# Mutational analysis of a nanobody interface with an HxlR-type protein

Target, a bacterial HTH hxlR-type domain-containing protein: MKEAVKCSLESVLQMIAGKWKMIIIWHLGSGKKRYGELKKLIPNVNEKMLISSLRELEADMLIVRKAYTNIPPKVEYSLSRQGKSLSPLICALNTWGKKHL

Starting nanobody (VHH): EVQLLESGGGEVQPGGSLRLSCAASGFTFSETNLHWYRQAPGKQREWVSTIDTDGRAGYASSVKGRFTISRDNAKNTLYLQMSSLRAEDTAVYYCAKRGNLGVKPGNGGYWGQGTLVTVKP

Here is the predicted structure of the unmutated complex.
């Protein structure tokens, strides 16, 4: 049985839906962040949800994860080119929310 | 029905190379992002690489520079060229795609049965 044809909006939602993914992208819009910086910026996220959201964003190539062999170990996250193209849309959602919510 | 069939696994010495293939059917291959995941014994399945519909690729840091993902839309086939293999690359490798919204329980997507890669000293 063939999989149903999906529209672009459905595909976008599969990539960014969820409580934390758009918030993470929004915070990375100002530049790369370490894991601990993201945790501080999003204080109500539990670590399991933050880690899983970051892994999913990386697998969808919306963010880039760079691990250094420093002591202590350093991991940085930044927007990919595709992730950067989403930032204006997420900012527009934030603006809409400020006006209508 | 969506089918993903991995092949090309086997035993290889450290520093060696393998090319994995994934034959795909039951969906529009050229319009679908495709992924490789792997699962080592006793560990959770982990993301290895993704290729989008434009051929742009992303890699987990542990494999970047050693693995190359590619696709052949005419043959509905996904590839993973692995080189400079290490013992920690030993795992079952899975080809995967995301499910459509509302068609299947969607959080895991679809993946095949896997192909075993063993890097032996």
């Amino acid at each position: 049985m063939k999989e149903a044809v999906k529209c672009s909006l459905e595909s976008v939602l599969q990539m960014i839906a969820g409580k934390w993914k758009m918030i993470i992208i929004w915070h990375l819009g100002s530049g790369k962040k370490r894991y601990g910086e993201l945790k501080k910026l999003i204080p109500n996220v539990n670590e399991k949800m933050l880690i899983s959201s970051l892994r999913e964003l990386e697998a969808d190539m919306l963010i880039v994860r760079k691990a250094y062999t420093n002591i202590p170990p350093k991991v940085e996250y930044s927007l990919s080119r595709q992730g950067k193209s989403l930032s204006p849309l997420i900012c527009a959602l934030n603006t809409w929310g400020k006006k209508h919510l | 029905e969506v089918q993903l069939l991995e092949s090309g696994g086997g035993e290889v010495q450290p520093g060696g190379s393998l090319r994995l293939s994934c034959a795909a059917s039951g969906f529009t291959f050229s319009e679908t992002n495709l992924h490789w995941y792997r699962q080592a014994p006793g560990k959770q399945r982990e993301w290895v690489s993704t290729i989008d519909t434009d051929g742009r690729a992303g890699y987990a840091s542990s494999v970047k520079g050693r693995f190359t993902i590619s696709r052949d839309n005419a043959k509905n086939t996904l590839y993973l060229q692995m080189s400079s293999l290490r013992a920690e690359d030993t795992a079952v490798y899975y080809c995967a795609k995301r499910g459509n919204l509302g068609v299947k329980p969607g959080n895991g997507g679809y993946w095949g049965q896997g192909t075993l890669v063993t890097v032996k000293p």

The site combines the target's N-terminal loop (Met1 to Lys6), the helix bearing Glu10 and Gln14, and a patch where helical Glu58, Ala59 and Asp60 lead into Met61. The nanobody meets the N-terminal region through its own Glu1, CDR1 and CDR3, and the other patch through framework Trp47, CDR2 and Arg98 of CDR3. Residues are numbered sequentially along each chain, not by an antibody scheme.

All structures are computer models, and every effect on binding is predicted from them rather than measured. Each variant is compared with the parent sequence, the best design up to that point.

## CDR1 and CDR3 at the N-terminal loop

G26T, in CDR1, is computed to be unfavorable. The binder's Gly26 forms a main-chain hydrogen bond with the backbone of target Glu3, whereas the threonine variant cannot be placed reliably. This pairing may depend on a conformation that glycine adopts more easily than a β-branched residue.

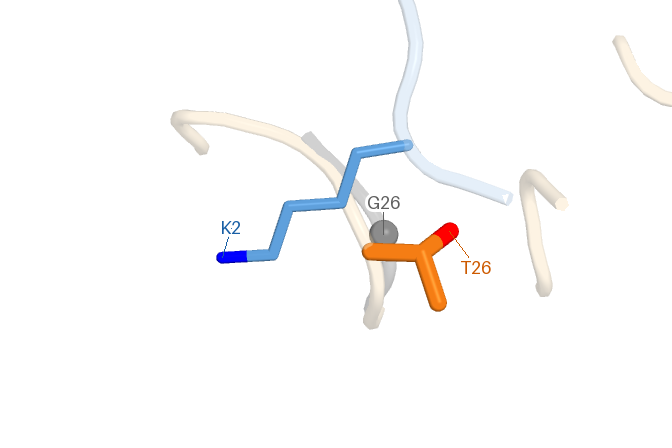
G26T is overlaid on the parent pose near target Lys2, with the old residue in gray, the new one in orange and the target in blue. In every panel, a dashed line is a polar contact in that particular model; only those that persist from model to model count as bonds in the text.

The CDR3 mutation N100E is also computed to be unfavorable. Asn100 lies against target Glu3 and Lys6 and hydrogen-bonds to Glu3 and the Ala4 backbone. Glutamate yields no dependable model of the complex, plausibly because it removes a side-chain donor and brings negative charge close to target Glu3 and Glu10.

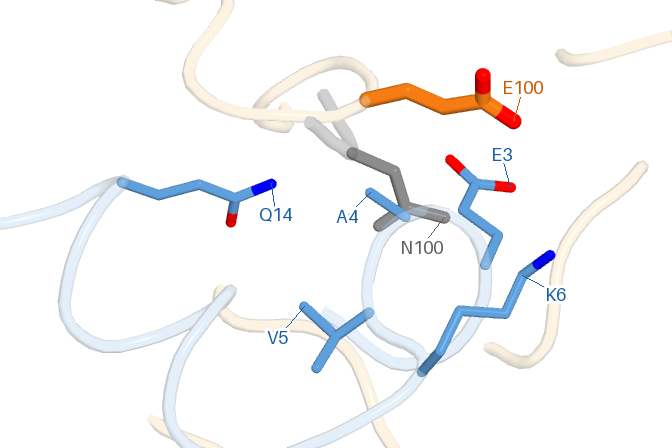
N100E is shown with target Glu3 through Lys6 and Gln14.

Together, N100R and G109Y are computed to be favorable, and both enter the parent sequence. Arg100 gives up the asparagine's hydrogen bonds in this model but still rests on target Lys6, and it adds a salt bridge to Glu10. Position 109, also in CDR3, makes no persistent contact as glycine or tyrosine. The salt bridge is the more evident explanation, although the mutations are not tested apart here.

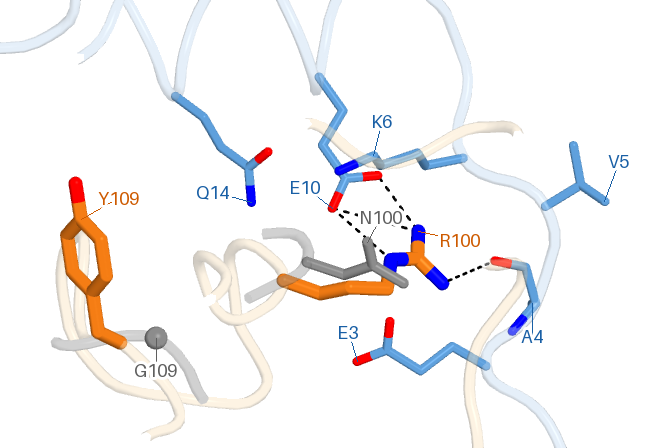
N100R and G109Y appear with target Glu3 through Lys6, Glu10 and Gln14.

## The Met61 patch and the Glu10 helix

The variant carrying T50V and D52E is computed to be strongly unfavorable. In the parent, both CDR2 residues lie against target Met61, and Thr50 hydrogen-bonds to the backbone of target Ala59. Valine lacks the hydroxyl for that bond, and glutamate extends the negative charge outward. Either could be responsible, as no reliable binding arrangement emerges.

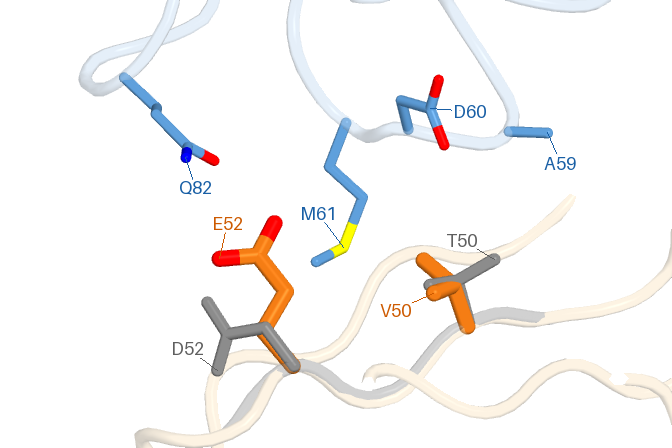
T50V and D52E are superimposed on the parent pose beside target Ala59, Asp60, Met61 and Gln82.

Combining F27K with R100K is computed to be unfavorable. Phe27 in CDR1 grazes target Glu3, while Lys27 holds no stable contact. The nanobody shifts, and Lys100 only brushes target Val5 and Gln14, without the arginine's Lys6 packing or Glu10 salt bridge. Positive charge alone may be insufficient at position 100, though F27K could also cause the shift.

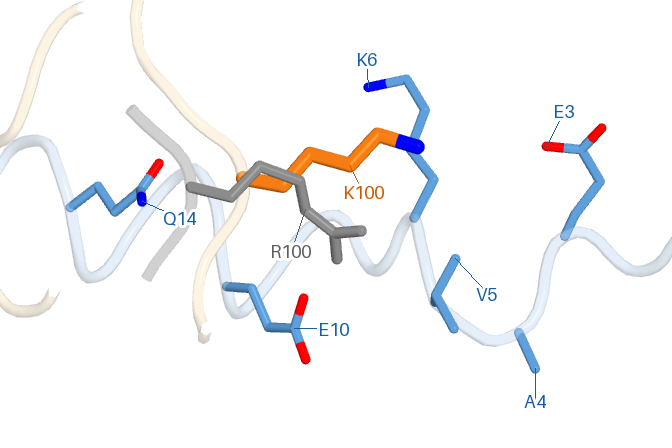
R100K is drawn among target Glu3 through Lys6, Glu10 and Gln14.

A strongly unfavorable effect is computed for R98L with R100G. The binder's Arg98 forms a salt bridge with target Asp60 while sitting near the like-charged Lys21. Leucine would relieve that repulsion, but the pair of mutations removes the partners of both Asp60 and Glu10, which probably explains why the nanobody's placement becomes uncertain.

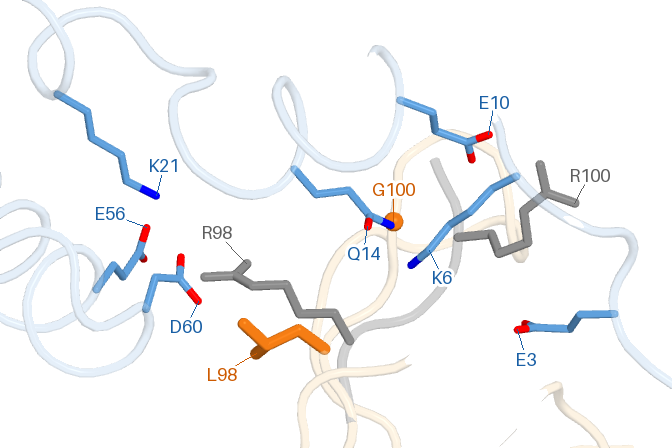
R98L and R100G are laid over the parent pose, with target residues including Lys6, Glu10, Lys21 and Asp60.

D52N with R100G is computed to be unfavorable. The nanobody moves on the target, and Asn52 only skims target Met61 and Gln82, where aspartate packs against Met61. Gly100 has just a faint contact with target Gln14 in place of the arginine's interactions with Lys6 and Glu10. Both patches lose contact, so the cost cannot be assigned to one mutation.

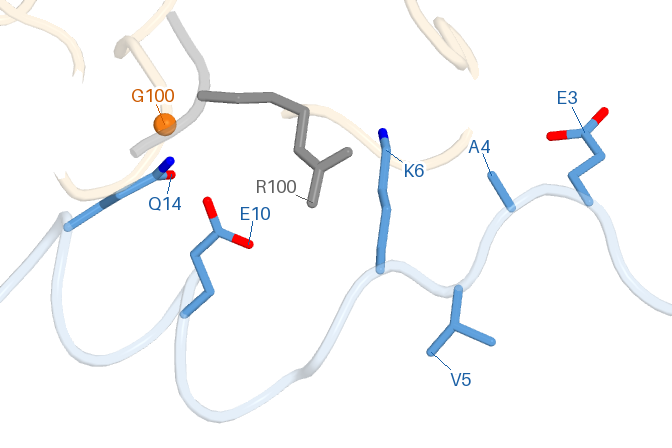
R100G is shown against target Glu3 through Lys6, Glu10 and Gln14.

The pairing of H35V and D52F is computed to be highly unfavorable. In the parent, His35 of CDR1 lightly contacts target Ala59 and Asp60, and Asp52 rests on Met61. Phenylalanine might seem suited to a methionine neighbor, yet the variant has no trustworthy docked structure. The ring may be too bulky, or the histidine may support the surrounding loops.

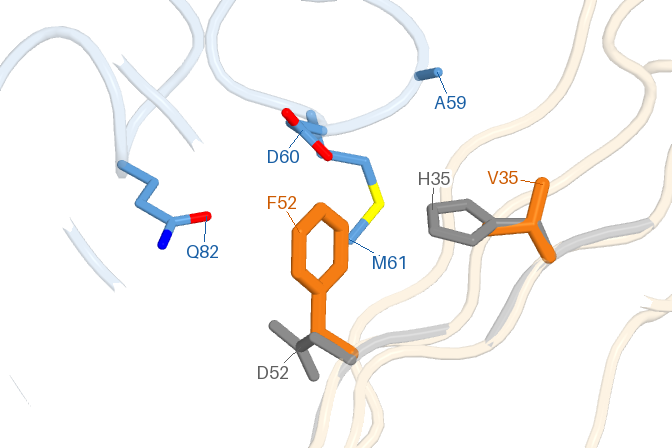
H35V and D52F are placed on the parent pose near target Ala59, Asp60, Met61 and Gln82.

## CDR3 between Asp60 and Glu10

For R98P with G99S, the computed effect is strongly unfavorable. The parent uses Arg98 to pair with target Asp60 and the Gly99 backbone to hydrogen-bond with target Gln14, while the variant cannot be positioned with confidence. Proline removes the charge, and both mutations restrict the backbone, so a distorted loop may compound the loss of the salt bridge.

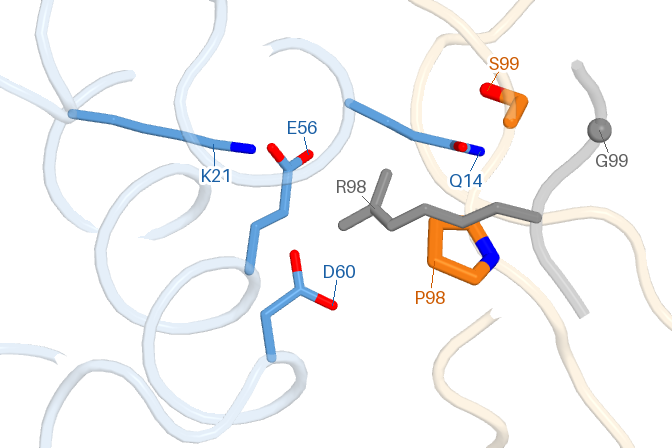
R98P and G99S appear beside target Gln14, Lys21, Glu56 and Asp60.

R98P with G102S is likewise computed to be very unfavorable. Again no reliable complex results, although the binder's Gly102 has no lasting target contact to lose. Every variant lacking Arg98 fares much worse than its parent, which suggests that the bridge to target Asp60 matters, but each carries another mutation as well.

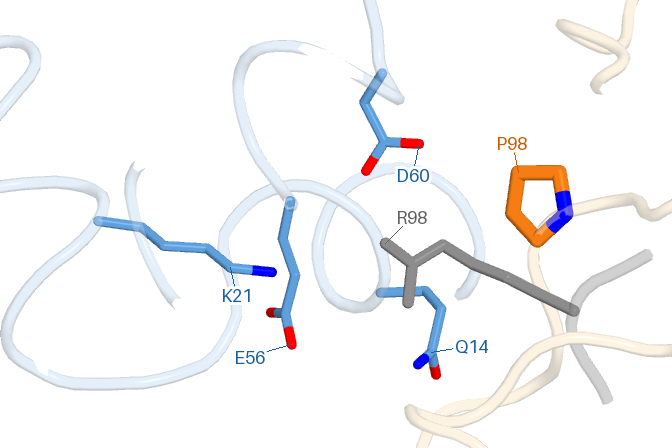
R98P is drawn with target Gln14, Lys21, Glu56 and Asp60.

R100G alone is computed to be unfavorable. Packing against target Lys6 and the salt bridge to Glu10 give way to marginal contacts with Glu10 and Gln14. Elsewhere, binder Arg56 comes near the like-charged target Arg81. This variant isolates position 100 and supports a contribution from the arginine side chain itself.

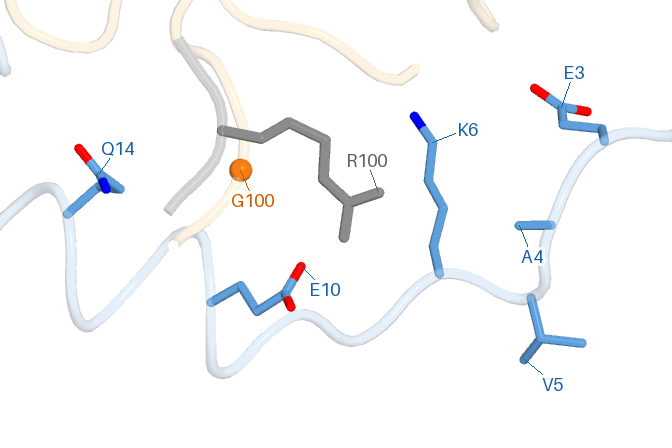
R100G is viewed alongside target Glu3 through Lys6, Glu10 and Gln14.

## Contacts around Lys6

T32N, in CDR1, is computed to be favorable and is carried forward with N100R and G109Y. Thr32 has no consistent target contact, whereas Asn32 hydrogen-bonds to target Lys6, probably because its amide reaches farther than the threonine hydroxyl. The predicted gain comes despite binder Lys97 now lying close to that same positive residue.

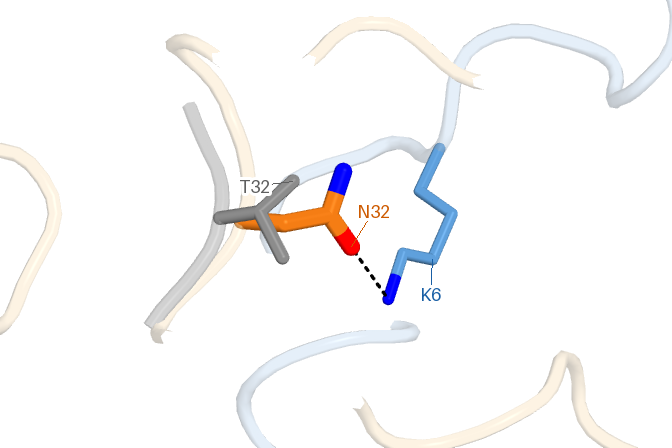
T32N is shown next to target Lys6.

In this new parent sequence, R100G is computed to be strongly unfavorable. Arg100 here packs along target Glu3, Lys6 and Glu10, hydrogen-bonds to the Ala4 backbone and forms the Glu10 salt bridge. Glycine merely grazes Gln14. Binder Gly26 also loses its backbone bond to Glu3, and binder Leu101 its packing against Glu10. The larger penalty may reflect a role for the arginine in holding neighboring contacts in place.

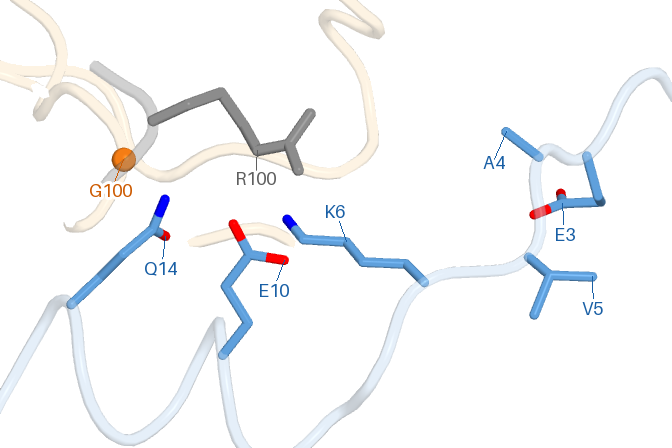
R100G is displayed with target Glu3 through Lys6, Glu10 and Gln14.

## CDR2 near Arg81 and Gln82

The CDR2 mutation R56V is computed to be unfavorable. It removes a positive charge near target Arg81 and leaves a valine in slight contact with Met61, so the local contacts do not explain the result. In CDR3, Arg100 gains a backbone hydrogen bond to target Glu3 but loses its bond to Ala4 and its packing against Glu10, which hints at an indirect cost.

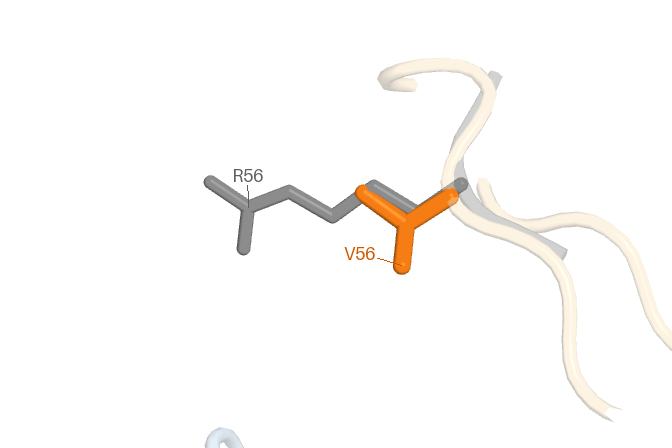
R56V is shown with no target residue close enough to draw.

D52Q with Y110R is computed to be favorable, and this variant becomes the parent sequence. Gln52 keeps the packing against target Met61 and adds a hydrogen bond to Gln82, as suits a longer, neutral amide. In CDR3, Tyr110 has only a glancing contact with target Glu3 and Arg110 has no regular partner, while the Gly99 backbone gains a hydrogen bond to target Lys6. The new bonds may account for the gain, but neither mutation can be credited alone.

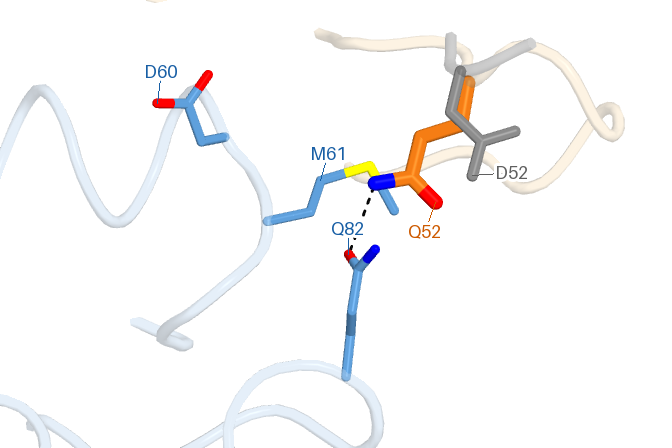
D52Q appears with target Asp60, Met61 and Gln82.

## The CDR3 backbone at Lys6 and Gln14

G99D is computed to be unfavorable. The Gly99 backbone hydrogen-bonds to target Lys6 and Gln14. Asp99 keeps only the Gln14 bond and places its carboxylate near target Glu3. Binder Asn32 recovers its bond to Lys6, which is absent from the parent model, and binder Lys97 no longer lies near Lys6, but these changes apparently do not offset the lost bond and the new repulsion.

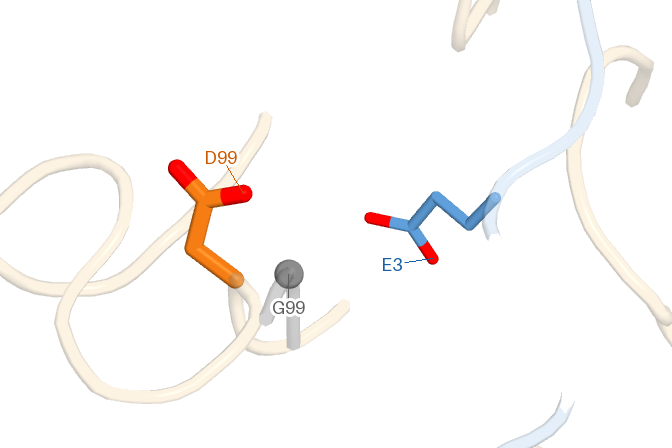
G99D is drawn beside target Glu3.

## The assembled interface

The best design carries T32N, D52Q, N100R, G109Y and Y110R. Its binding is computed to be far more favorable than that of the starting nanobody, and its interface is predicted with moderate confidence.

Final sequence: EVQLLESGGGEVQPGGSLRLSCAASGFTFSENNLHWYRQAPGKQREWVSTIQTDGRAGYASSVKGRFTISRDNAKNTLYLQMSSLRAEDTAVYYCAKRGRLGVKPGNGYRWGQGTLVTVKP

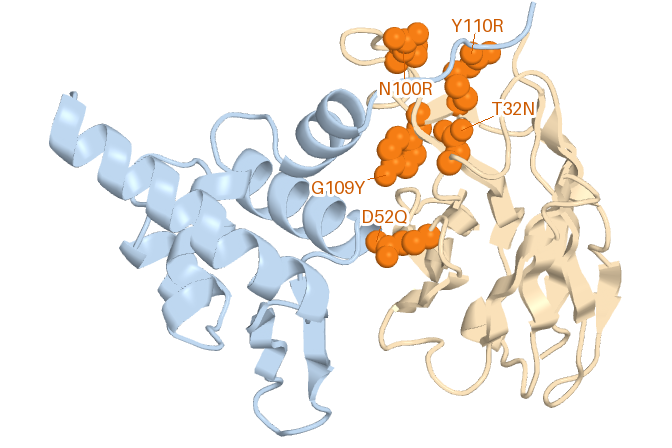
The whole final complex is shown with the target in pale blue, the binder in pale orange and the side chains that differ from the start as orange spheres.

The predictions favor a CDR3 that meets the target's acidic residues with arginines, Arg98 at Asp60 and Arg100 at Glu10. The evidence is most direct at position 100, where the long side chain also lies along target Glu3 and Lys6. Between the arginines, glycine at 99 offers backbone hydrogen bonds to target Lys6 and Gln14. On either side, Lys97 pairs with target Glu3, and hydrophobic Leu101 covers target Glu10, Leu13 and Gln14.

Along the target's N-terminal loop, the models favor backbone pairing through binder Glu1 and Gly26, with Val2 and Phe27 against target Glu3. Asparagine is preferred to threonine at binder position 32, although its bond to Lys6 appears only in some models. At the Met61 patch, the favored binder has aromatic Trp47 over target Glu58 and Ala59, a hydroxyl at 50 for the Ala59 backbone, and a glutamine at 52 that reaches Gln82. Its framework Gln44 also hydrogen-bonds to target Arg55.

The predictions argue against acidic residues at binder positions 99 and 100, glycine at 100, threonine at 26 and valine at 56. On the less direct evidence of paired mutations, they also disfavor replacing Arg98, as well as the combinations T50V with D52E, H35V with D52F, and F27K with R100K.